The target is a PadR N-terminal domain-containing transcription regulator from Haloferacaceae.

Target sequence: MRDQAQWMNKASIPILELLDESGIALPGQSIALNLDRILTAAPSRATVYRALDPLEDHGLIEHVTGESKHYIITEKGQQFLAGELQADEL

Starting minibinder sequence: QSNFSDREMSEAVKLVEKVLAKQGLTADSFSDQDYDYMVLFAAEALARDGSPPKDLDLFFKELMLHVKIMRLQQ

Folding the sequences together gives this model.
């Protein structure tokens, strides 16, 4: 597992990986559903939602304008996953 | 009910974090299952009442009672 920032939870990196691999914008419910489908020990829905605001506040994801937030990974988020930014630089 | 909107879930998470923080706790103080019970309870309360609770200390006691009840029903 890649090093986590202090503000991250167990859903934070899986969320980034899902958004990066899918390449599309997803709302929180779809993120939670897909993580539950692909991970053996998936984080709970509540834990996924708890991770979203800190990920966005730190610039690793952003939302697309609309009635329901759909999230995409940012370039900063991709740099973090690639090891080009370390957890303590976030 | 587990069919809350993304907005309702986000607001419930913020409420739970605020309530726990007042007690010196975080979500990490609880198992993932207990945290899920708390957030769903908060989402239901917000949907029912239309506004956040005014007495956060009382709401914390309600959260803890709800978690205990849910554990007993397993």
């Amino acid at each position: 597992m890649r090093d986590q920032a202090q503000w991250m939870n167990k859903a934070s990196i899986p969320i980034l990986e899902l958004l990066d691999e899918s390449g599309i914008a997803l709302p929180g419910q779809s993120i939670a559903l897909n993580l539950d489908r692909i991970l053996t020990a998936a984080p709970s829905r509540a834990t996924v939602y708890r991770a979203l605001d800190p990920l966005e506040d730190h610039g690793l994801i952003e939302h697309v304008t609309g009635e329901s937030k759909h999230y995409i990974i940012t370039e900063k988020g991709q740099q973090f996953l690639a090891g080009e930014l370390q957890a303590d630089e976030l | 009910q587990s069919n809350f909107s993304d907005r309702e879930m986000s607001e419930a998470v913020k409420l739970v974090e605020k309530v726990l923080a007042k007690q010196g706790l975080t979500a990490d103080s609880f198992s993932d299952q207990d945290y899920d019970y708390m957030v769903l309870f908060a989402a239901e309360a917000l949907a029912r009442d239309g506004s956040p609770p005014k007495d956060l200390d009382l709401f914390f006691k309600e959260l803890m009672l709800h978690v205990k009840i849910m554990r007993l029903q397993q």

All structures and binding effects described here are inferred by computation, and none is an experimental observation.

## Step 1: D6I

The mutation D6I replaces an aspartate in the binder's first helix. In the starting design, which serves as the first reference, D6 forms hydrogen bonds with the backbone of the target's Q29 and with the target's Y49, against which it also rests.

Against the target, D6I is predicted to make for a worse binder, and the reference stays as it is. The variant cannot be placed reliably on the target, so its contacts are unknown. An isoleucine side chain cannot form hydrogen bonds, and the loss of these polar links is the likely cost.

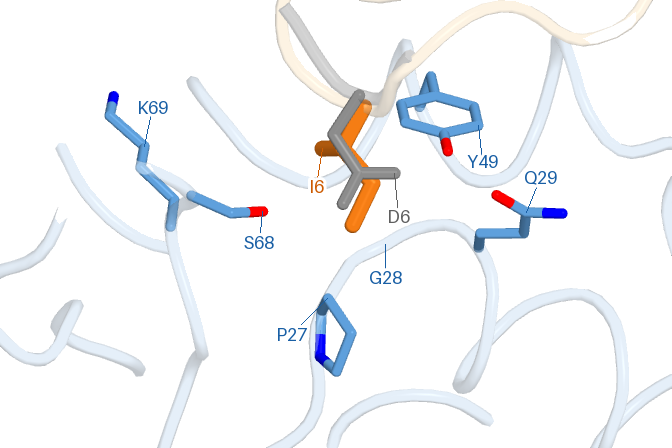
D6I laid onto the reference pose near the target's Q29 and Y49, with the old side chain in gray, the new one in orange and target residues in blue. The close-ups each come from a single predicted structure, whose polar contacts are dashed; the text goes by what most predictions agree on, which may be fewer bonds.

## Step 2: E17R

Further along the first helix, the binder's E17 lies against the target's R50. The mutation E17R reverses the charge at this position.

The expectation is that E17R weakens binding, and it is not retained. No dependable model of the complex emerges. The simplest inference is electrostatic: a positive side chain now occupies a position facing a positive arginine, and the two would tend to repel.

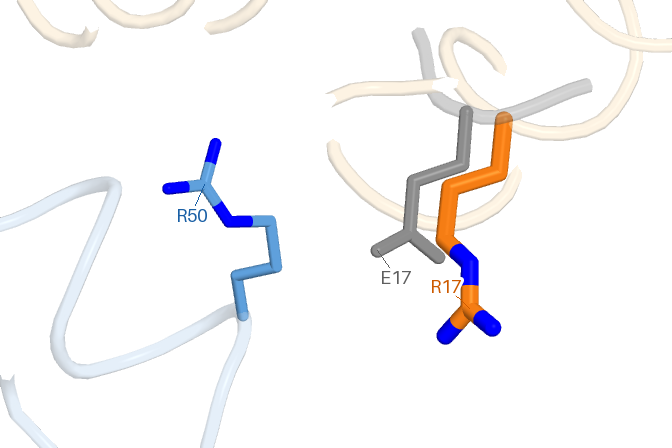
E17R shown beside the target's R50.

## Step 3: E17D

The mutation E17D keeps the negative charge of the binder's E17, the residue lying against the target's R50, but shortens the side chain by one methylene group.

The modelled effect is a tighter hold on the target, and this variant becomes the reference. D17 forms a salt bridge with R50, where glutamate only made contact. Elsewhere, the binder's D28 gives up its own salt bridge with R50, and the binder's Y35 loses contact with the target's T47. The arginine thus changes partners. A short acid on a helix may hold it in a better-defined position than an acid on a loop does, which could outweigh those losses.

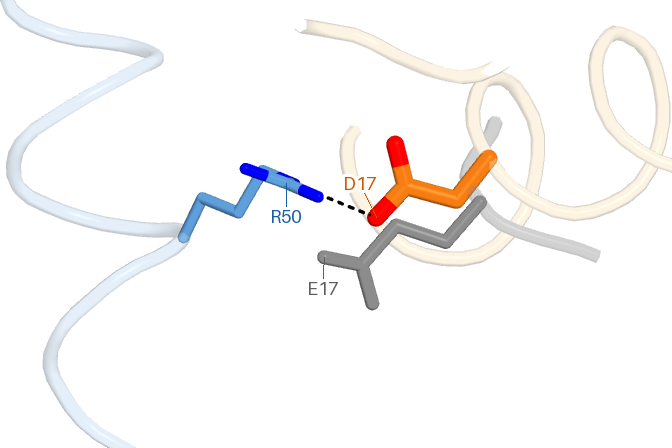
E17D shown beside the target's R50.

## Step 4: D36Q

In the binder's second helix, D36 sits against the target's S44 and A46 and forms a hydrogen bond with the backbone of A46. The mutation D36Q substitutes a longer, neutral amide.

D36Q makes for a much better binder in the prediction and is carried into the reference. Q36 keeps the contact with S44 and the hydrogen bond to the A46 backbone, although it no longer nestles against A46. The contacts alone do not explain so large a gain. One possibility is that glutamine makes the same bond with more comfortable geometry, and without the cost of partly shielding a charge from water.

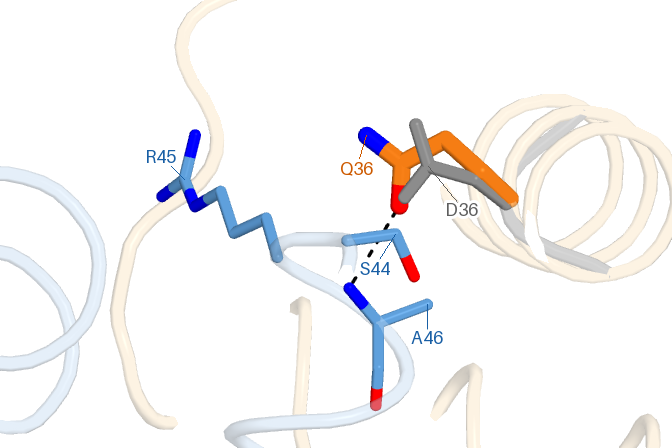
D36Q with the target's S44, R45 and A46.

## Step 5: N3T and Q36Y

This step combines N3T and Q36Y. The binder's N3, in the loop preceding the first helix, only grazes the target's R45, while Q36 touches the target's S44 and bonds to the backbone of A46.

Together, these mutations are expected to weaken binding greatly, and neither is kept. T3 has no persistent contact with the target. Y36 lies against S44 and A46, but the backbone hydrogen bond is gone. Trading that bond for the bulk of a ring is a plausible cause, although the effect cannot be separated from that of N3T.

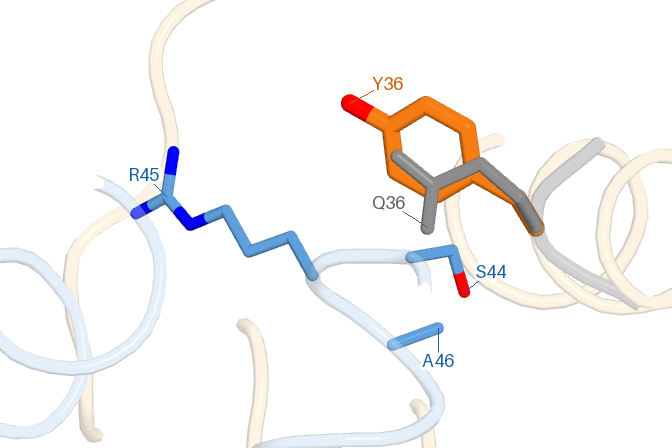
Q36Y with the target's S44, R45 and A46.

## Step 6: F4S and A27D

The mutations F4S and A27D both fall in loops of the binder. F4 brushes the target's Q29 and R45, and A27, between the first two helices, rests against the target's R50.

The computed hold on the target is far looser, so the reference is unchanged. S4 makes no lasting target contact, whereas D27 stays against R50 and adds a salt bridge with it. A new salt bridge evidently does not guarantee a better prediction. R50 may gain little from another acid when the binder's D17 is already present, or the loss of the phenylalanine may unsettle the binder's N-terminal end. The pairing leaves both explanations open.

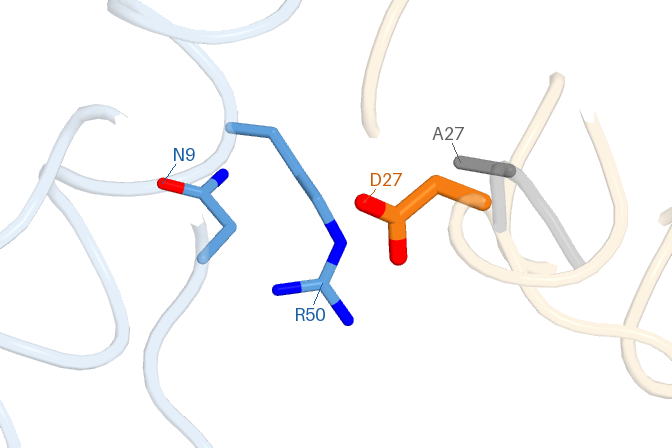
A27D with the target's N9 and R50.

## Step 7: F30Y

The mutation F30Y adds a hydroxyl group to a ring in the loop before the binder's second helix. F30 has no sustained contact with the target.

Against the target, the modelled result is an essentially unchanged binder, and the reference retains phenylalanine. Y30 also stays clear of the target. A conservative substitution away from the interface presumably leaves the contacting residues where they are.

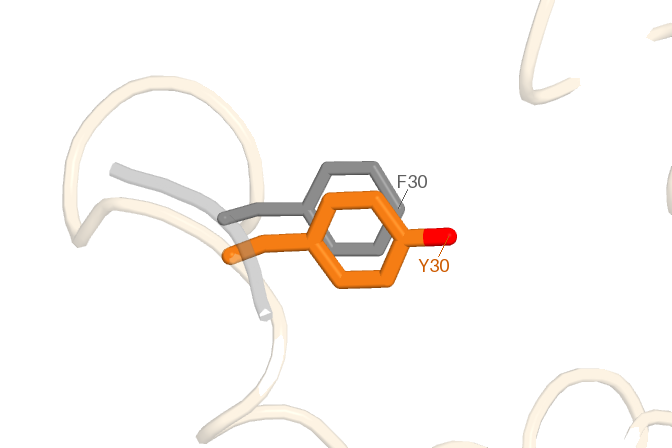
F30Y, with no target residue close enough to be drawn.

## Step 8: D6E and Q36R

Here D6E lengthens the binder's acid that bonds to the target's Y49 and to the backbone of Q29. At the same time, Q36R places a positive charge at the binder position that touches the target's S44 and bonds to the backbone of A46.

The prediction is that the pair severely weakens binding, and both mutations are discarded. The variant has no trustworthy placement on the target. Glutamate may overreach the partners that aspartate fits, and arginine may be unwelcome so near the target's R45. Either or both could be responsible.

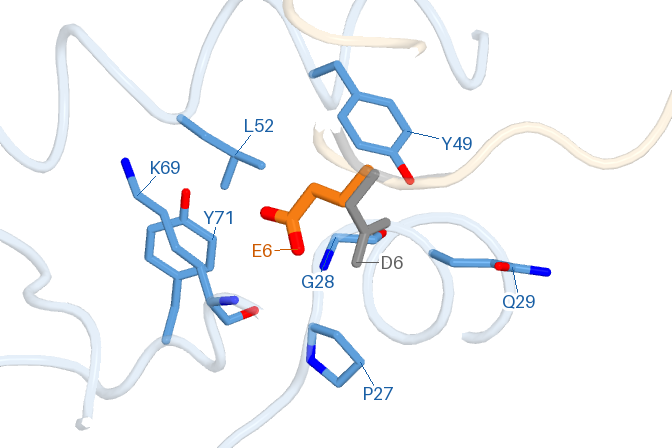
D6E laid onto the reference pose, with target residues including Q29 and Y49.

## Step 9: D17F

The binder's D17 forms a salt bridge with the target's R50. The mutation D17F replaces this small acid with a hydrophobic ring.

The predicted hold becomes much looser, and D17 stays in the reference. The bound arrangement is too uncertain for new contacts to be assigned. Aromatic rings can stack against arginine, but any such interaction appears to be a poor substitute here for a compact, oppositely charged partner.

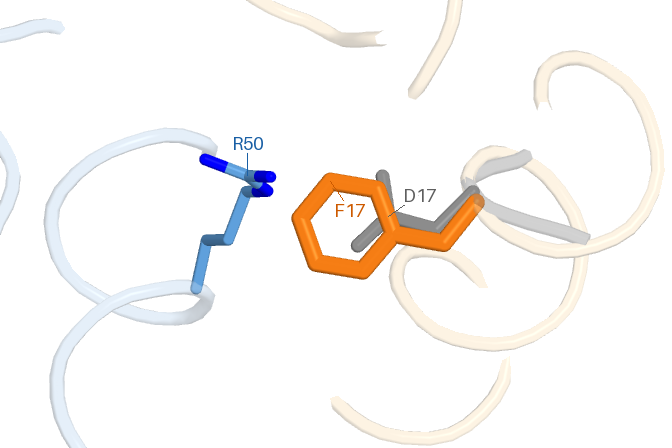
D17F laid onto the reference pose beside the target's R50.

## Step 10: Y37D and I69R

This step introduces Y37D in the binder's second helix and I69R in its third. Neither original residue is in regular contact with the target, and both are replaced by charged side chains.

The two mutations make for a better binder by computation, and both enter the reference. Neither D37 nor R69 engages the target, so interface contacts do not account for the improvement. The substitutions may reduce exposed hydrophobic surface or alter how the binder's helices settle together. Their individual contributions are unknown.

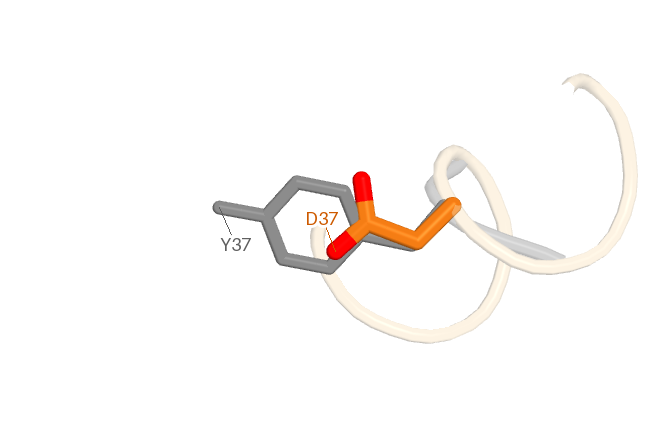
Y37D, with no target residue near enough to appear.

## Step 11: F30Y

The mutation F30Y is now applied to the reference that carries D37 and R69. The binder's F30 still lies in a loop, out of steady reach of the target.

The calculation suggests that F30Y leaves binding about the same, and it is not adopted. Y30 again finds no partner on the target. The agreement with step 7 suggests that the extra hydroxyl matters little in either background.

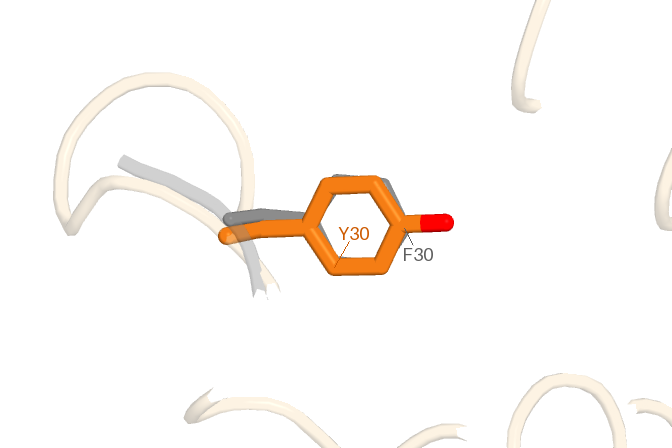
F30Y in the updated reference, with no target residue within drawing range.

## Step 12: Q36K

The mutation Q36K exchanges the binder's amide for a flexible, positively charged amine. In the reference, Q36 contacts the target's S44 and forms a hydrogen bond with the backbone of A46.

The expected effect is a far looser hold, and glutamine is retained. No reliable binding orientation is found. A46 lies near the start of a target helix, where backbone NH groups typically seek hydrogen-bond acceptors. The lysine side chain can only donate, and its charge would sit close to the target's R45, so both features probably count against it.

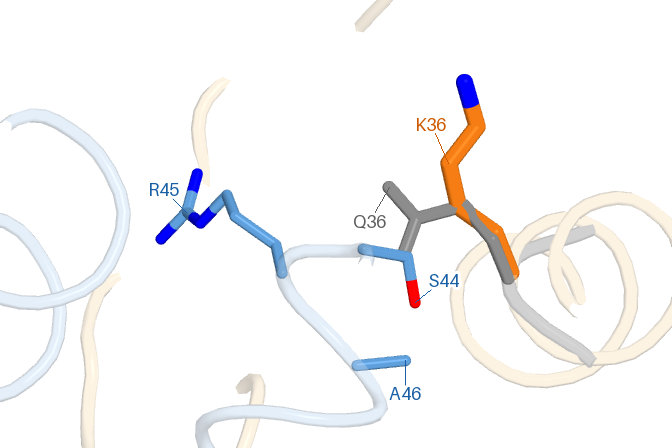
Q36K laid onto the reference pose with the target's S44, R45 and A46.

## Step 13: Y35L

The binder's Y35, in the second helix, lies against the target's A46 and R50. The mutation Y35L replaces its aromatic ring with a smaller, branched aliphatic group.

Y35L is predicted to make for a considerably worse binder and is set aside. L35 makes only glancing contact with the target's A46, T47 and R50. The binder's D17 now also presses against R50, evidently without compensating. Leucine probably lacks the reach and the broad, flat face with which tyrosine covers this patch.

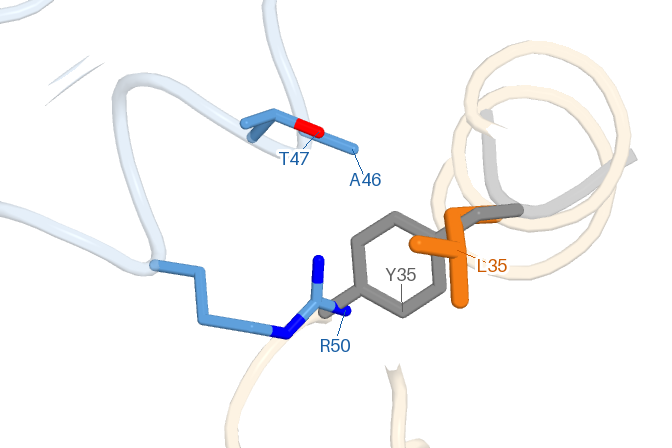
Y35L with the target's A46, T47 and R50.

## Step 14: D17Y

The mutation D17Y puts a ring with a polar hydroxyl in place of the binder's aspartate that forms a salt bridge with the target's R50.

The modelling indicates that D17Y sharply weakens binding, so the reference stands. As with phenylalanine, the position of the variant on the target remains unresolved. A hydroxyl seemingly cannot replace a full negative charge. Taken together, the substitutions at position 17 point to a preference for an acid, and particularly a short one.

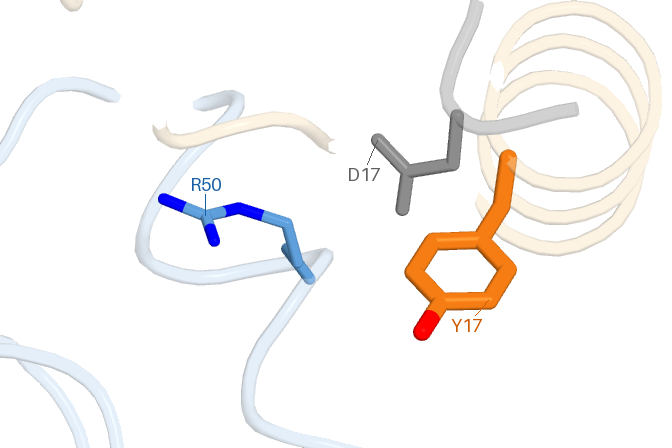
D17Y shown beside the target's R50.

## Step 15: Q36M

The mutation Q36M preserves roughly the length and neutrality of the binder's glutamine while removing its amide. Q36 touches the target's S44 and bonds to the backbone of A46.

The computed hold is much looser, and the mutation is rejected. M36 spreads across the target's S44, R45 and A46 but makes no backbone hydrogen bond. Because this is a single mutation of similar size, it supports the inference that the polar bond matters more here than broader surface contact. The bond cannot be the whole explanation, however, since aspartate also forms it and fares far less well than glutamine.

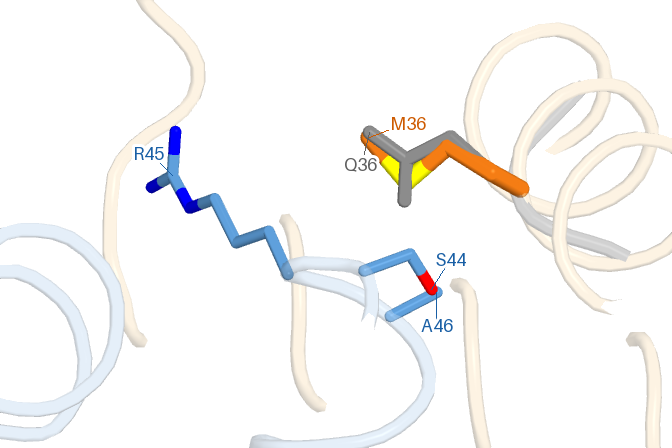
Q36M with the target's S44, R45 and A46.

## Step 16: E62L

In the binder's third helix, E62 has no consistent contact with the target. The mutation E62L replaces its charge with a hydrophobic side chain.

Against the target, E62L makes for a worse binder in the model, and glutamate is kept. L62 does not reach the target either, so the contacts offer no explanation. The cause may be indirect, such as added hydrophobic surface or reduced attraction to a target site rich in arginine and lysine.

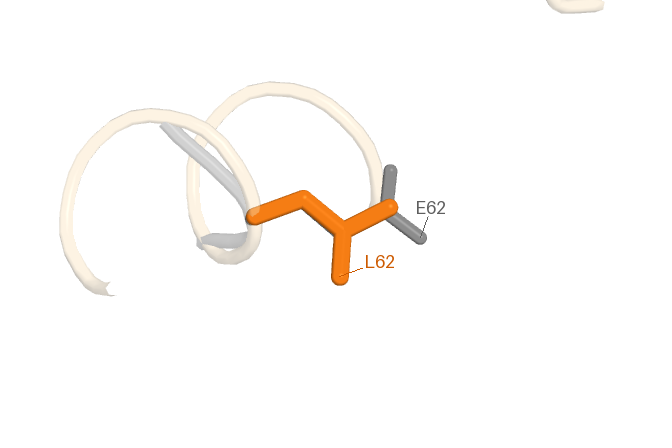
E62L, with no target residue close enough to be shown.

## Step 17: Y35H

The mutation Y35H substitutes a smaller, more polar ring for the binder's tyrosine that rests against the target's A46 and R50.

Y35H is expected to weaken binding substantially and is not carried forward. H35 keeps the contact with A46 but loses the one with R50. Read alongside Y35L, this suggests that neither aromatic nor hydrophobic character suffices alone, and that the side chain must be large enough to lie firmly against both target residues.

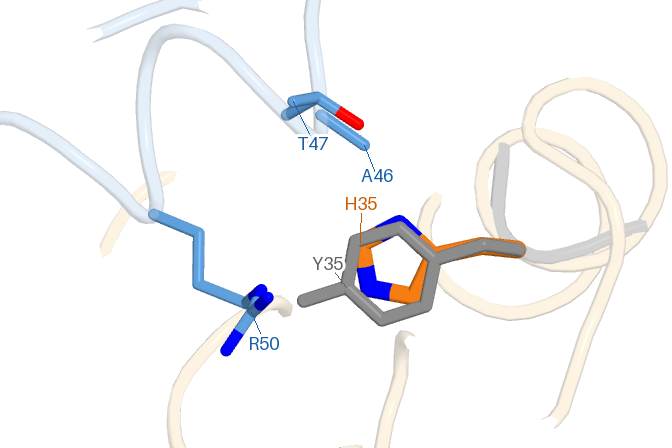
Y35H with the target's A46, T47 and R50.

## The resulting design

The best design overall is the reference established in step 10, which carries E17D, D36Q, Y37D and I69R. It is predicted to bind far better than the starting design, and its interface is modelled with confidence.

Final sequence: QSNFSDREMSEAVKLVDKVLAKQGLTADSFSDQDYQDMVLFAAEALARDGSPPKDLDLFFKELMLHVKRMRLQQ

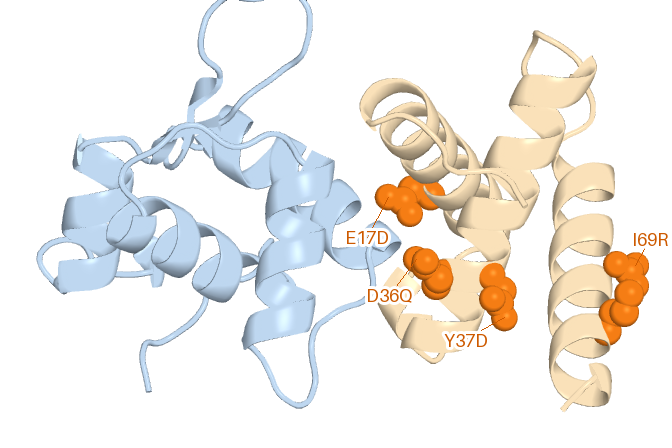
The whole final complex, with the target in pale blue, the binder in pale orange and the side chains that differ from the start as orange spheres.

## What the target asks of a binder

The predictions favor a binder that meets the target's R50 with a short acid at position 17 and covers A46 and R50 with a large aromatic residue, tyrosine, at position 35. At position 36 they favor glutamine, a neutral side chain able to bond to the target's A46 backbone. At position 6 they favor keeping the aspartate that bonds to the target's Y49 and Q29 backbone.

Other binder residues support the modelled interface, although their preferences are untested. D32 forms a salt bridge with the target's K10 and hydrogen bonds with S44 and T47, and K14 pairs with the target's D53. The binder's M9 lies against the target's Y49, V13 against R50 and V39 against A46. Alanine at binder position 27, varied only alongside another mutation, also touches R50. Away from the interface, the binder's D37 and R69 are favored as a pair, E62 is preferred to leucine, and position 30 accepts phenylalanine or tyrosine.

The predictions argue against positive or aromatic residues at binder position 17, positive or hydrophobic residues at 36, smaller side chains at 35 and isoleucine at 6. On this surface, they favor well-placed polar partners and a closely fitting ring over simply adding contact area or salt bridges.